A tryptophan stands on a helix of the target, an OmpA family protein from an unclassified Flavobterium, at a site that mixes small side chains with long basic ones. A neighbouring loop adds a phenylalanine. The binder is a helical miniprotein of 92 residues.

Target sequence, possibly a single domain of the protein: KIIYFDLDKSFIRPDDALELVKIVDVMEQNPTMEIDVRSHTDCRQTAAYNAALSDRRAKSTMAWLISKGIAKNRLTGKGYGESQLVNDCGCEPTNQSNCSEEQHQANRRSEFIITKL

Starting binder: MSVEELAQNFIDRIDSFSKDVKDLTFEQALAAKAMGKSMVEEIEKMLSEGMPEDEDIDWLVDESKILLELEEEDDLREQIEVVKALAKEILQ

Structure prediction before any mutation:
Amino acid sequence: KIIYFDLDKSFIRPDDALELVKIVDVMEQNPTMEIDVRSHTDCRQTAAYNAALSDRRAKSTMAWLISKGIAKNRLTGKGYGESQLVNDCGCEPTNQSNCSEEQHQANRRSEFIITKL
Amino acid sequence: MSVEELAQNFIDRIDSFSKDVKDLTFEQALAAKAMGKSMVEEIEKMLSEGMPEDEDIDWLVDESKILLELEEEDDLREQIEVVKALAKEILQ
Repeated sequence: KIIYFDLDKSFIRPDDALELVKIVDVMEQNPTMEIDVRSHTDCRQTAAYNAALSDRRAKSTMAWLISKGIAKNRLTGKGYGESQLVNDCGCEPTNQSNCSEEQHQANRRSEFIITKL
Repeated sequence: MSVEELAQNFIDRIDSFSKDVKDLTFEQALAAKAMGKSMVEEIEKMLSEGMPEDEDIDWLVDESKILLELEEEDDLREQIEVVKALAKEILQ
């Protein structure tokens, strides 16, 4: 499952909270499950900025899950900055992109990977 | 004053308003936001004076800073719950 972020924000959007509730439900139904939160940016800032932003996104997502009762030790998370785009919307080498906002929105995301059942 | 005392004070203030963060009034949510601001300022002062960095303290500060940027009532309640949960982690 994937949740999405507004440009330059790490705040969880209300409609993505509904998706996160489903993740909480699955983890409650499977009490030994552990997940890795993988967070990403689009390419429209420096790599250093995007690495920091994506780490904060991963941490904010994990904190939200903790606030709903998921034990901290069942969660890991990491930011990938702009290194794992889902489309051809890279900005390098010129740090420019001709993609639409919708295409960039697809990259501003967090993914949830099951690491233990 | 320690980070643990600041964290406990935040939890206590929220609990004095309501046992359930969803029931905070807008004014109470704004009061919690103001207390979050004071907590961040105190922790950052302690860090500048040589307190060692700690992942959980940094996490609490980062989520509290998000709270400081929010203005919508429901967004405030959601983020207050997150900050409260991380404050509890500091105490464990």

All the structures and changes in binding described here are computed, not measured.

At the start, the binder meets the target mainly through its third and fourth helices. From helix 3, Trp59 lies against the target's Lys59, Met62, Ala63, Ile66 and Lys72 and hydrogen bonds to the Lys59 backbone, while Asp56 pairs with target Lys72. From helix 4, Glu78 and Val82 meet that tryptophan, the target's Trp64. The binder's Leu70 and Asp75 reach the loop's Phe11. Each variant is built on the best design so far, the baseline, and compared with it.

## Variant 1: positions 55 and 78

With phenylalanine in place of Glu55 and glutamine in place of Glu78, predicted binding rises. Binder Glu55 has no steady contact, whereas the new ring packs against target Lys59. Gln78 stays against target Trp64 but trades a hydrogen bond to it, and a salt bridge with target Lys68, for hydrogen bonds to Ser67 and Lys68.

Elsewhere, the binder's Asp62 and Glu69 form salt bridges with the target's Lys59 and Lys9 respectively, binder Ile66 reaches target Phe11, and binder Val82 leaves Trp64. The credit cannot be divided between the mutations, and both enter the baseline.

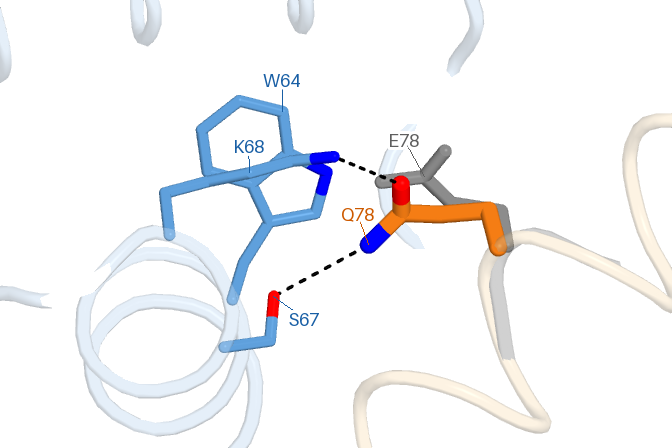
Glutamine (orange) in place of Glu78 (gray), with the target's Trp64, Ser67 and Lys68 in blue. Throughout, dashed lines are the polar contacts of just the one model drawn; the description keeps to bonds found in a majority of the models.

## Variant 2: positions 86 and 89

For the variant with lysine in place of Leu86 and leucine in place of Glu89, predicted affinity declines sharply. In the baseline, these helix 4 residues rest on the target's Ala63 and Lys72 respectively; the variant cannot be docked with confidence. Putting a charge against an alanine may be costly, as may removing an acid beside a lysine. Neither mutation is kept.

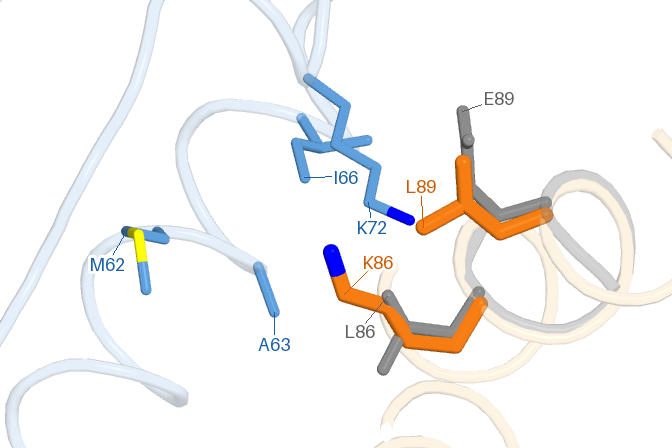
Lysine in place of Leu86 and leucine in place of Glu89, laid onto the baseline's pose near target Ala63 and Lys72.

## Variant 3: positions 63 and 70

Lysines in place of Glu63 and Leu70 likely disfavor complex formation, and strongly. Binder Glu63 hydrogen bonds to target Ser60 and packs against it and Ala63, while the loop residue Leu70 covers target Phe11. No reliable pose emerges for the variant. Repulsion from the target's Arg56 and Lys59 could be responsible, or the loss of a greasy partner for Phe11. The baseline stands.

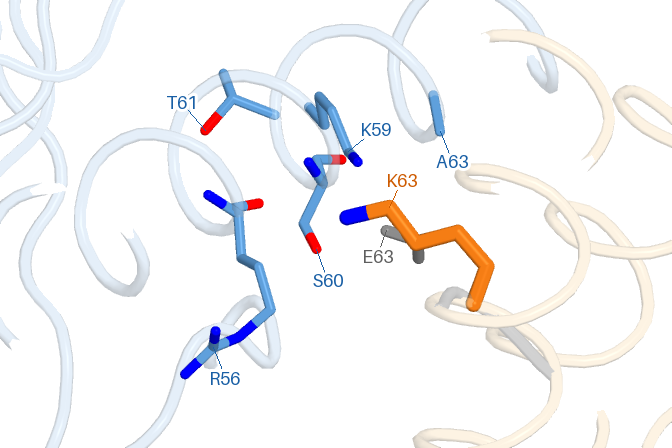
Lysine in place of Glu63, overlaid on the baseline's pose beside target Arg56, Lys59, Ser60 and Ala63.

## Variant 4: positions 58 and 63

Tryptophans in place of Asp58 and Glu63, compared with the baseline, are predicted to reduce affinity greatly. Binder Asp58 has no steady contact to lose, but Glu63 sits directly on the target's Ser60 and Ala63, where an indole may be too bulky. With the variant's placement uncertain and two mutations in play, that is only a suspicion. Both are discarded.

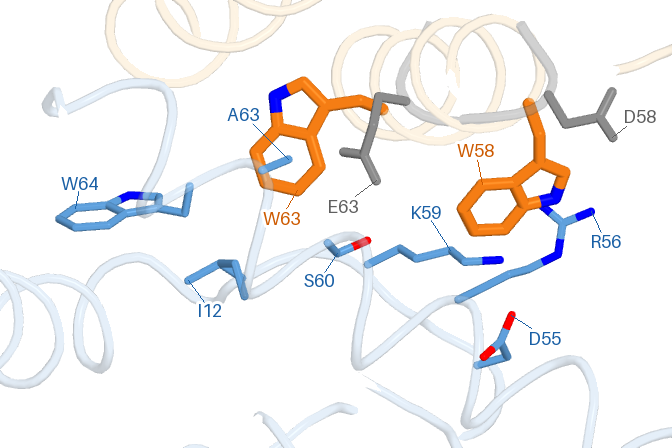
Tryptophans in place of Glu63 and Asp58, with target residues including Arg56, Lys59, Ser60 and Ala63.

## Variant 5: positions 75 and 81

Given methionine in place of Asp75 and lysine in place of Glu81, modelled binding rises. Binder Asp75 touches only Phe11 of the target, while the longer, nonpolar methionine reaches Pro14 as well, a natural match for two hydrophobic rings. Lys81 gives up a salt bridge with target Lys68 and packs on Ser67, leaving two positive charges close together.

The binder also gains contacts from Asp62 to target Arg56, from Glu63 to the backbone of target Ser60, and from Ile66 to target Ser10, while its Ala85 leaves target Ile66. Methionine is the easier mutation to rationalize, but neither is tested alone. Both are carried forward.

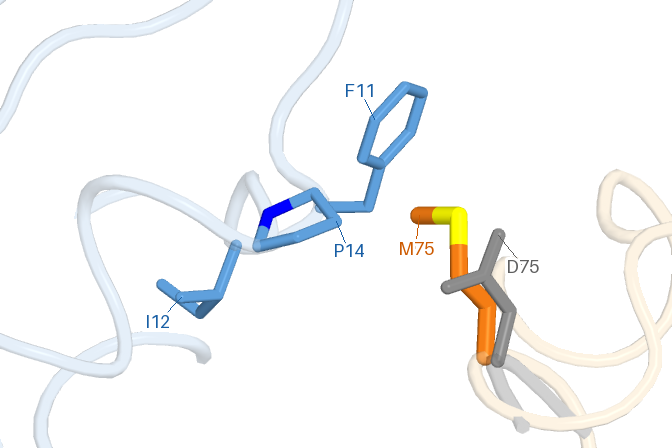
Methionine in place of Asp75, with the target's Phe11, Ile12 and Pro14.

## Variant 6: position 89

With aspartate in place of Glu89, computed affinity holds steady. The binder's glutamate packs against target Lys72, and the shorter acid forms a salt bridge with it. Such a pair may gain little over having both charges solvated. Glu89 stays.

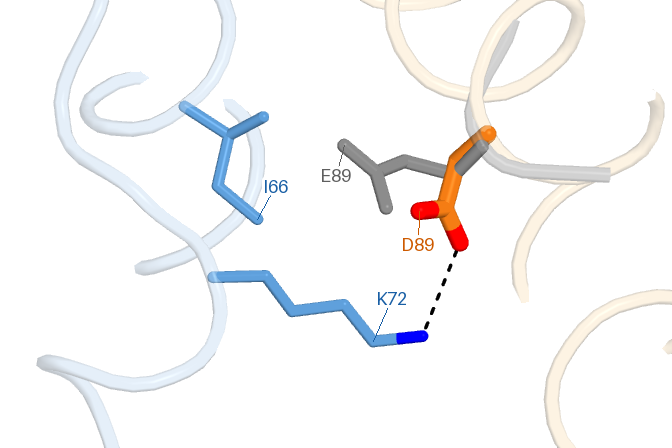
Aspartate in place of Glu89, near target Ile66 and Lys72.

## Variant 7: position 78

Isoleucine in place of Gln78 likely disfavors complex formation. It only grazes target Trp64 and cannot make the glutamine's hydrogen bonds to Ser67 and Lys68. The binder's Val82 and Ala85 regain the target's Trp64 and Ile66, but its Asp62 and Glu69 lose the target's Arg56 and Lys9. The position seems to need reach and a polar tip, and Gln78 is retained.

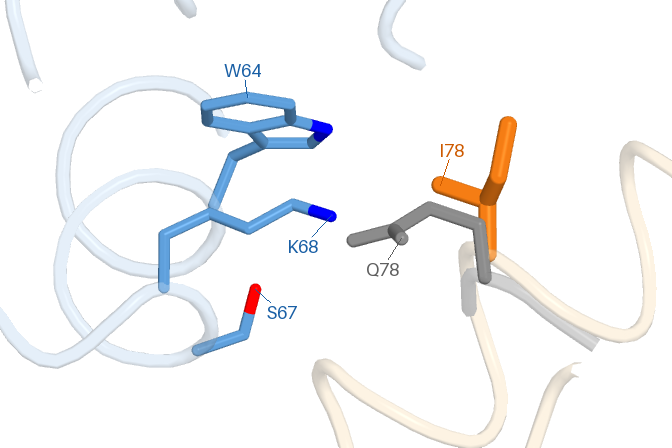
Isoleucine in place of Gln78, facing target Trp64, Ser67 and Lys68.

## Variant 8: position 86

Phenylalanine in place of Leu86 is predicted to reduce affinity far below the baseline's. The ring keeps the contact with target Ala63 and adds Ile66, and binder Val82 picks up target Ser67. Over on helix 3, however, Phe55 loses target Lys59, Asp62 loses target Arg56, and Glu63 loses its bond to the target's Ser60 backbone. The extra bulk may lever that helix out of position. Leucine stays.

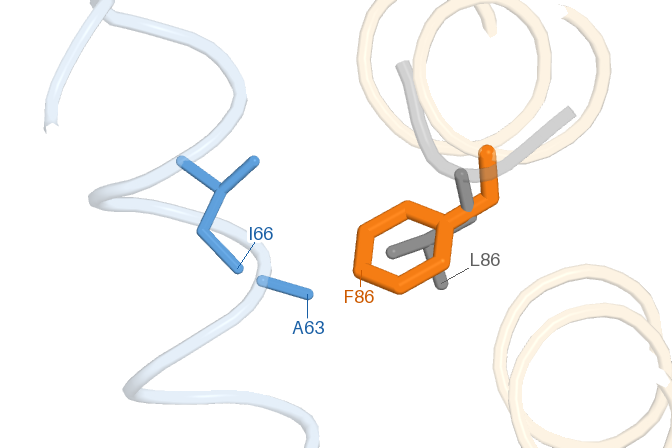
Phenylalanine in place of Leu86, against the target's Ala63 and Ile66.

## Variant 9: positions 15 and 82

Predicted binding stays level with asparagine in place of Asp15 and isoleucine in place of Val82. Binder position 15, on helix 1, has no steady contact either way. Ile82 keeps the valine's contact with target Ala63 and extends to Trp64, so an extra methylene appears to fit without adding much. Neither mutation is adopted.

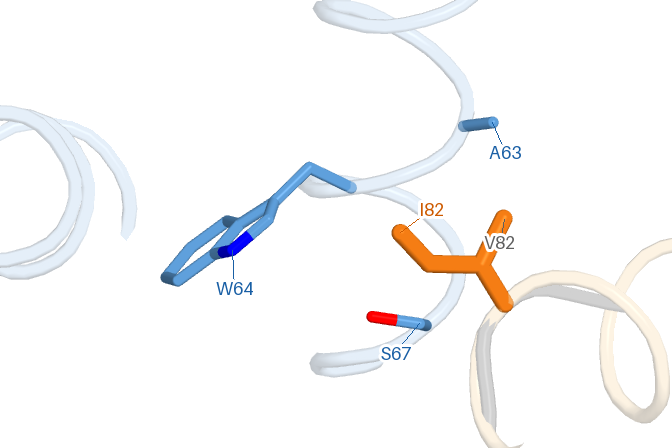
Isoleucine in place of Val82, with target Ala63, Trp64 and Ser67.

## Variant 10: position 63

For the variant with glutamine in place of Glu63, modelled affinity holds steady. The amide still hydrogen bonds to target Ser60 and packs against Ser60 and Ala63, although the bond to the serine's backbone goes. Neither that bond nor the negative charge seems essential. The baseline is unchanged.

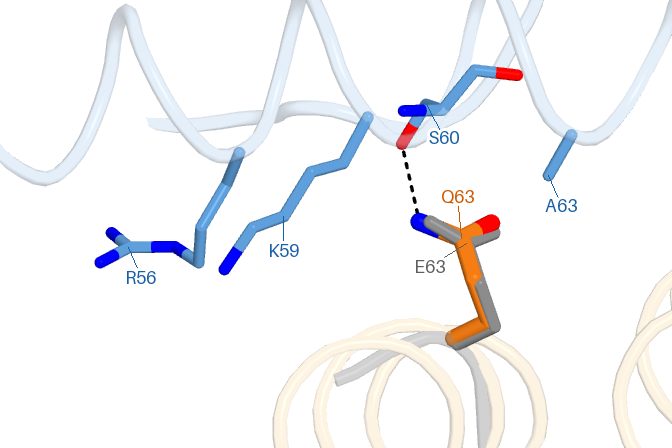
Glutamine in place of Glu63, among target Arg56, Lys59, Ser60 and Ala63.

## Variant 11: position 81

Arginine in place of Lys81 likely leaves complex formation unaffected. It keeps the contact with target Ser67 and adds one with Lys68, and binder Val82 also reaches Ser67. The positive charge remains close to Lys68, so the basic chemistry of the position changes little. Lys81 stays.

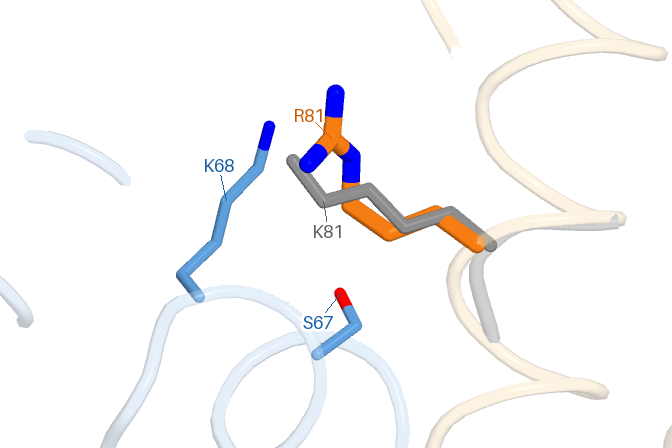
Arginine in place of Lys81, beside the target's Ser67 and Lys68.

## Variant 12: position 82

Leucine in place of Val82, compared with the baseline, is predicted to reduce affinity. Leucine touches the target's Trp64 and Ser67 as well as Ala63, so lost contacts do not explain the result. Since isoleucine is tolerated, shape may matter more than volume, with branching next to the backbone fitting best. Valine is kept.

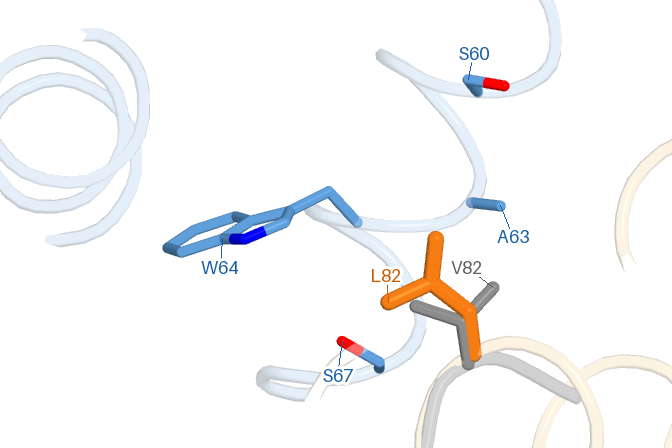
Leucine in place of Val82, with target Ser60, Ala63, Trp64 and Ser67.

## Variant 13: positions 14 and 17

With threonine in place of Ile14 and lysine in place of Phe17, computed binding stays level. Both positions are on the binder's helix 1 and make no lasting contact with the target before or after. Binder Ala85 regains target Ile66, to no evident benefit, and the mutations are set aside.

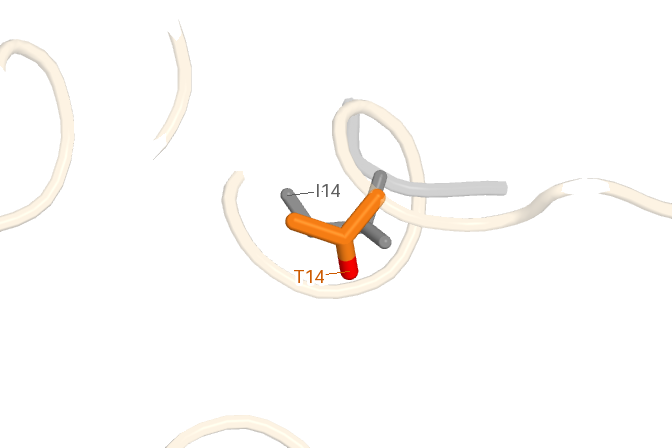
Threonine in place of Ile14, with no target residue close enough to be drawn.

## Variant 14: positions 81 and 85

For tyrosine in place of Lys81 together with serine in place of Ala85, predicted affinity declines. Both binder positions still pack against target Ser67, and the like charge beside target Lys68 is gone, but binder Glu89 loses target Lys72. The contacts give no clear cause, though a slight shift of helix 4 is possible. Neither mutation goes forward.

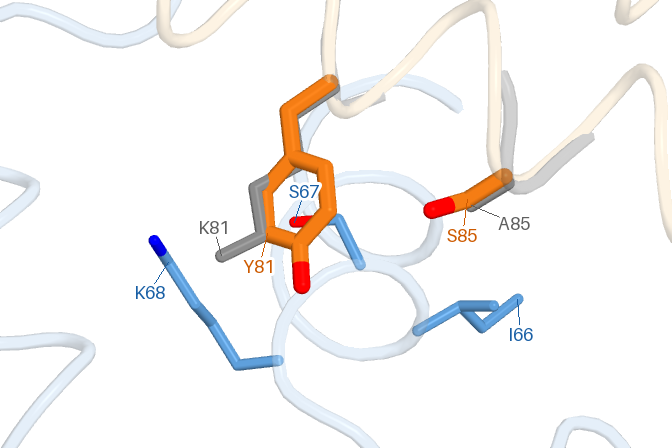
Tyrosine in place of Lys81 and serine in place of Ala85, near target Ile66, Ser67 and Lys68.

## Variant 15: position 58

Leucine in place of Asp58 likely leaves complex formation unaffected. Each side chain merely brushes target Lys59, so this helix 3 position appears too peripheral for the swap to matter. Asp58 remains.

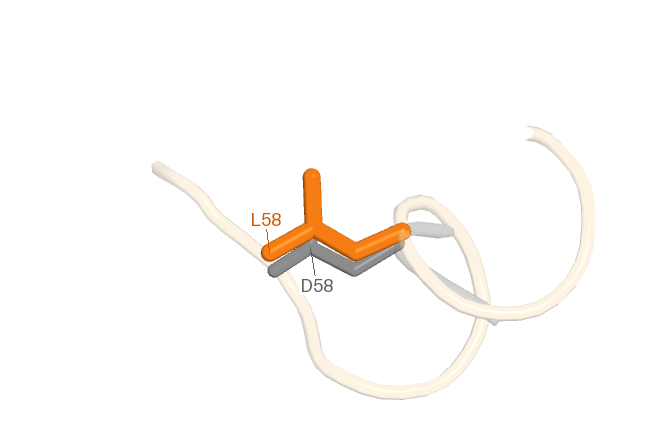
Leucine in place of Asp58, with no target residue near enough to be shown.

## Variant 16: position 63

Tyrosine in place of Glu63 is predicted to reduce affinity severely relative to the baseline. The glutamate fits against target Ser60 and Ala63 and hydrogen bonds to the serine, whereas the variant finds no convincing binding mode. This single mutation supports the suspicion raised by tryptophan, that a large, rigid ring has too little room here. It is not kept.

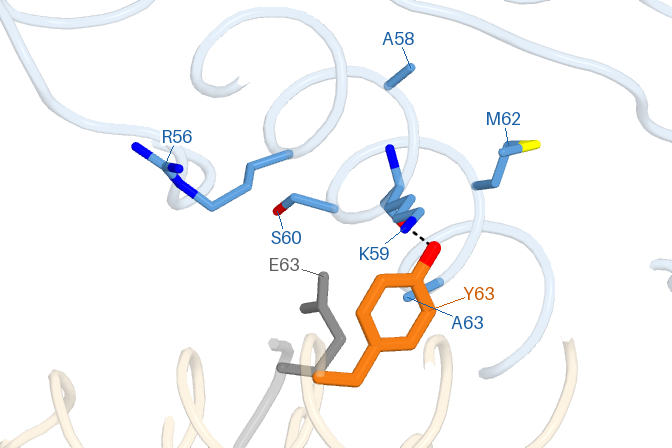
Tyrosine in place of Glu63, with target residues including Arg56, Lys59, Ser60 and Ala63.

## Variant 17: position 63

Given methionine in place of Glu63, predicted binding rises. The hydrogen bonds to target Ser60 disappear, as does the salt bridge between binder Glu69 and target Lys9. Methionine still packs on the target's Ser60 and Ala63, however, and adds Lys59. A slender, flexible, nonpolar chain can probably follow this surface without the cost of stripping water from a polar tip. Met63 joins the baseline.

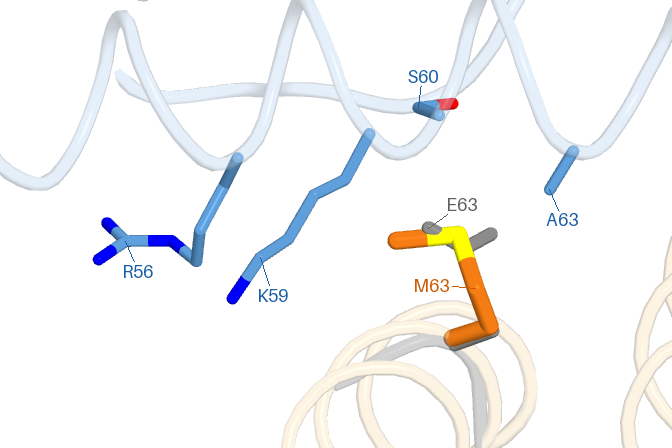
Methionine in place of Glu63, against target Arg56, Lys59, Ser60 and Ala63.

## Variant 18: positions 63 and 90

With asparagine in place of Met63 and leucine in place of Ile90, modelled affinity declines steeply. Asparagine hardly reaches the target's Lys59, Ser60 and Ala63, all of which methionine covers, although binder Val82 gains target Ser67. Binder position 90 has no steady contact in either form. The shorter chain at 63 is the likelier cause, but it is not isolated, and both mutations are dropped.

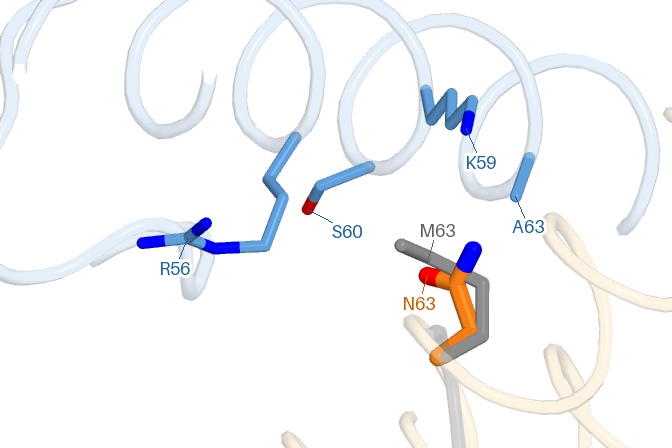
Asparagine in place of Met63, near target Arg56, Lys59, Ser60 and Ala63.

## Variant 19: positions 69 and 78

Aspartate in place of Glu69, with tyrosine in place of Gln78, likely disfavors complex formation by a wide margin. Binder Glu69 only skims the target's Lys9 and Phe11, and aspartate loses even that. Tyr78 holds no steady contact, forfeiting the packing on target Trp64 and the hydrogen bonds to Ser67 and Lys68. That loss echoes the isoleucine result, though the two mutations cannot be separated. The baseline stands.

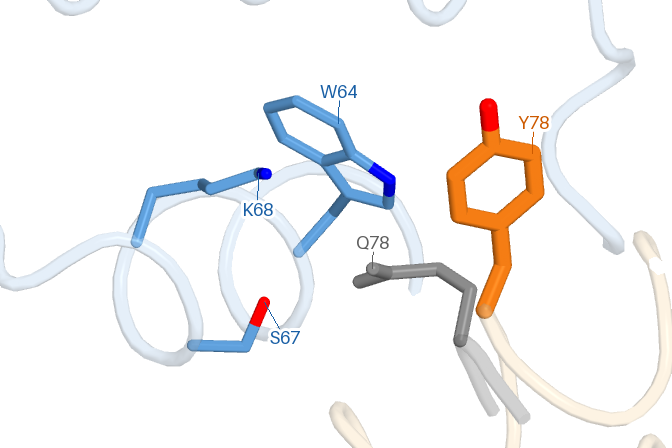
Tyrosine in place of Gln78, with the target's Trp64, Ser67 and Lys68.

## What this target wants

The best design overall is variant 17, which carries Phe55, Met63, Met75, Gln78 and Lys81. It is predicted to bind far better than the starting binder, and its interface is modelled with confidence.

Its sequence: MSVEELAQNFIDRIDSFSKDVKDLTFEQALAAKAMGKSMVEEIEKMLSEGMPEDFDIDWLVDMSKILLELEEEDMLRQQIKVVKALAKEILQ

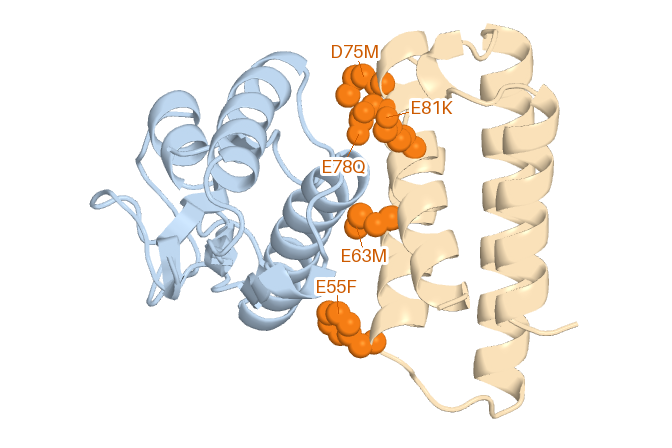
The whole final complex, with the target pale blue, the binder pale orange and the side chains that differ from the start as orange spheres.

On the binder's helix 3, the predictions favor a long, flexible, nonpolar side chain at 63, lying across the target's Lys59, Ser60 and Ala63. Methionine does best, and glutamate and glutamine are workable. Around it, the binder's Trp59, never varied, makes broad contact with the target helix, Phe55 leans on target Lys59, and Asp56 and Asp62 pair with target Lys72 and Lys59. The target's Phe11 is covered by the binder's hydrophobic Ile66, Leu70 and Met75.

On helix 4, the predictions favor glutamine at 78, which both packs on target Trp64 and hydrogen bonds to Ser67 and Lys68. They favor valine or isoleucine at 82 and leucine at 86, facing target Ala63. Lysine or arginine serves at 81, and either acid at 89.

The clearest things to avoid are tyrosine at 63, phenylalanine at 86, isoleucine at 78 and leucine at 82. Lysine, tryptophan and asparagine at 63, lysine at 86 and tyrosine at 78 are also suspect, though each appears only alongside another mutation. Near the target's Ala63, predicted affinity seems to depend more on a side chain's fit than on how many residues it touches.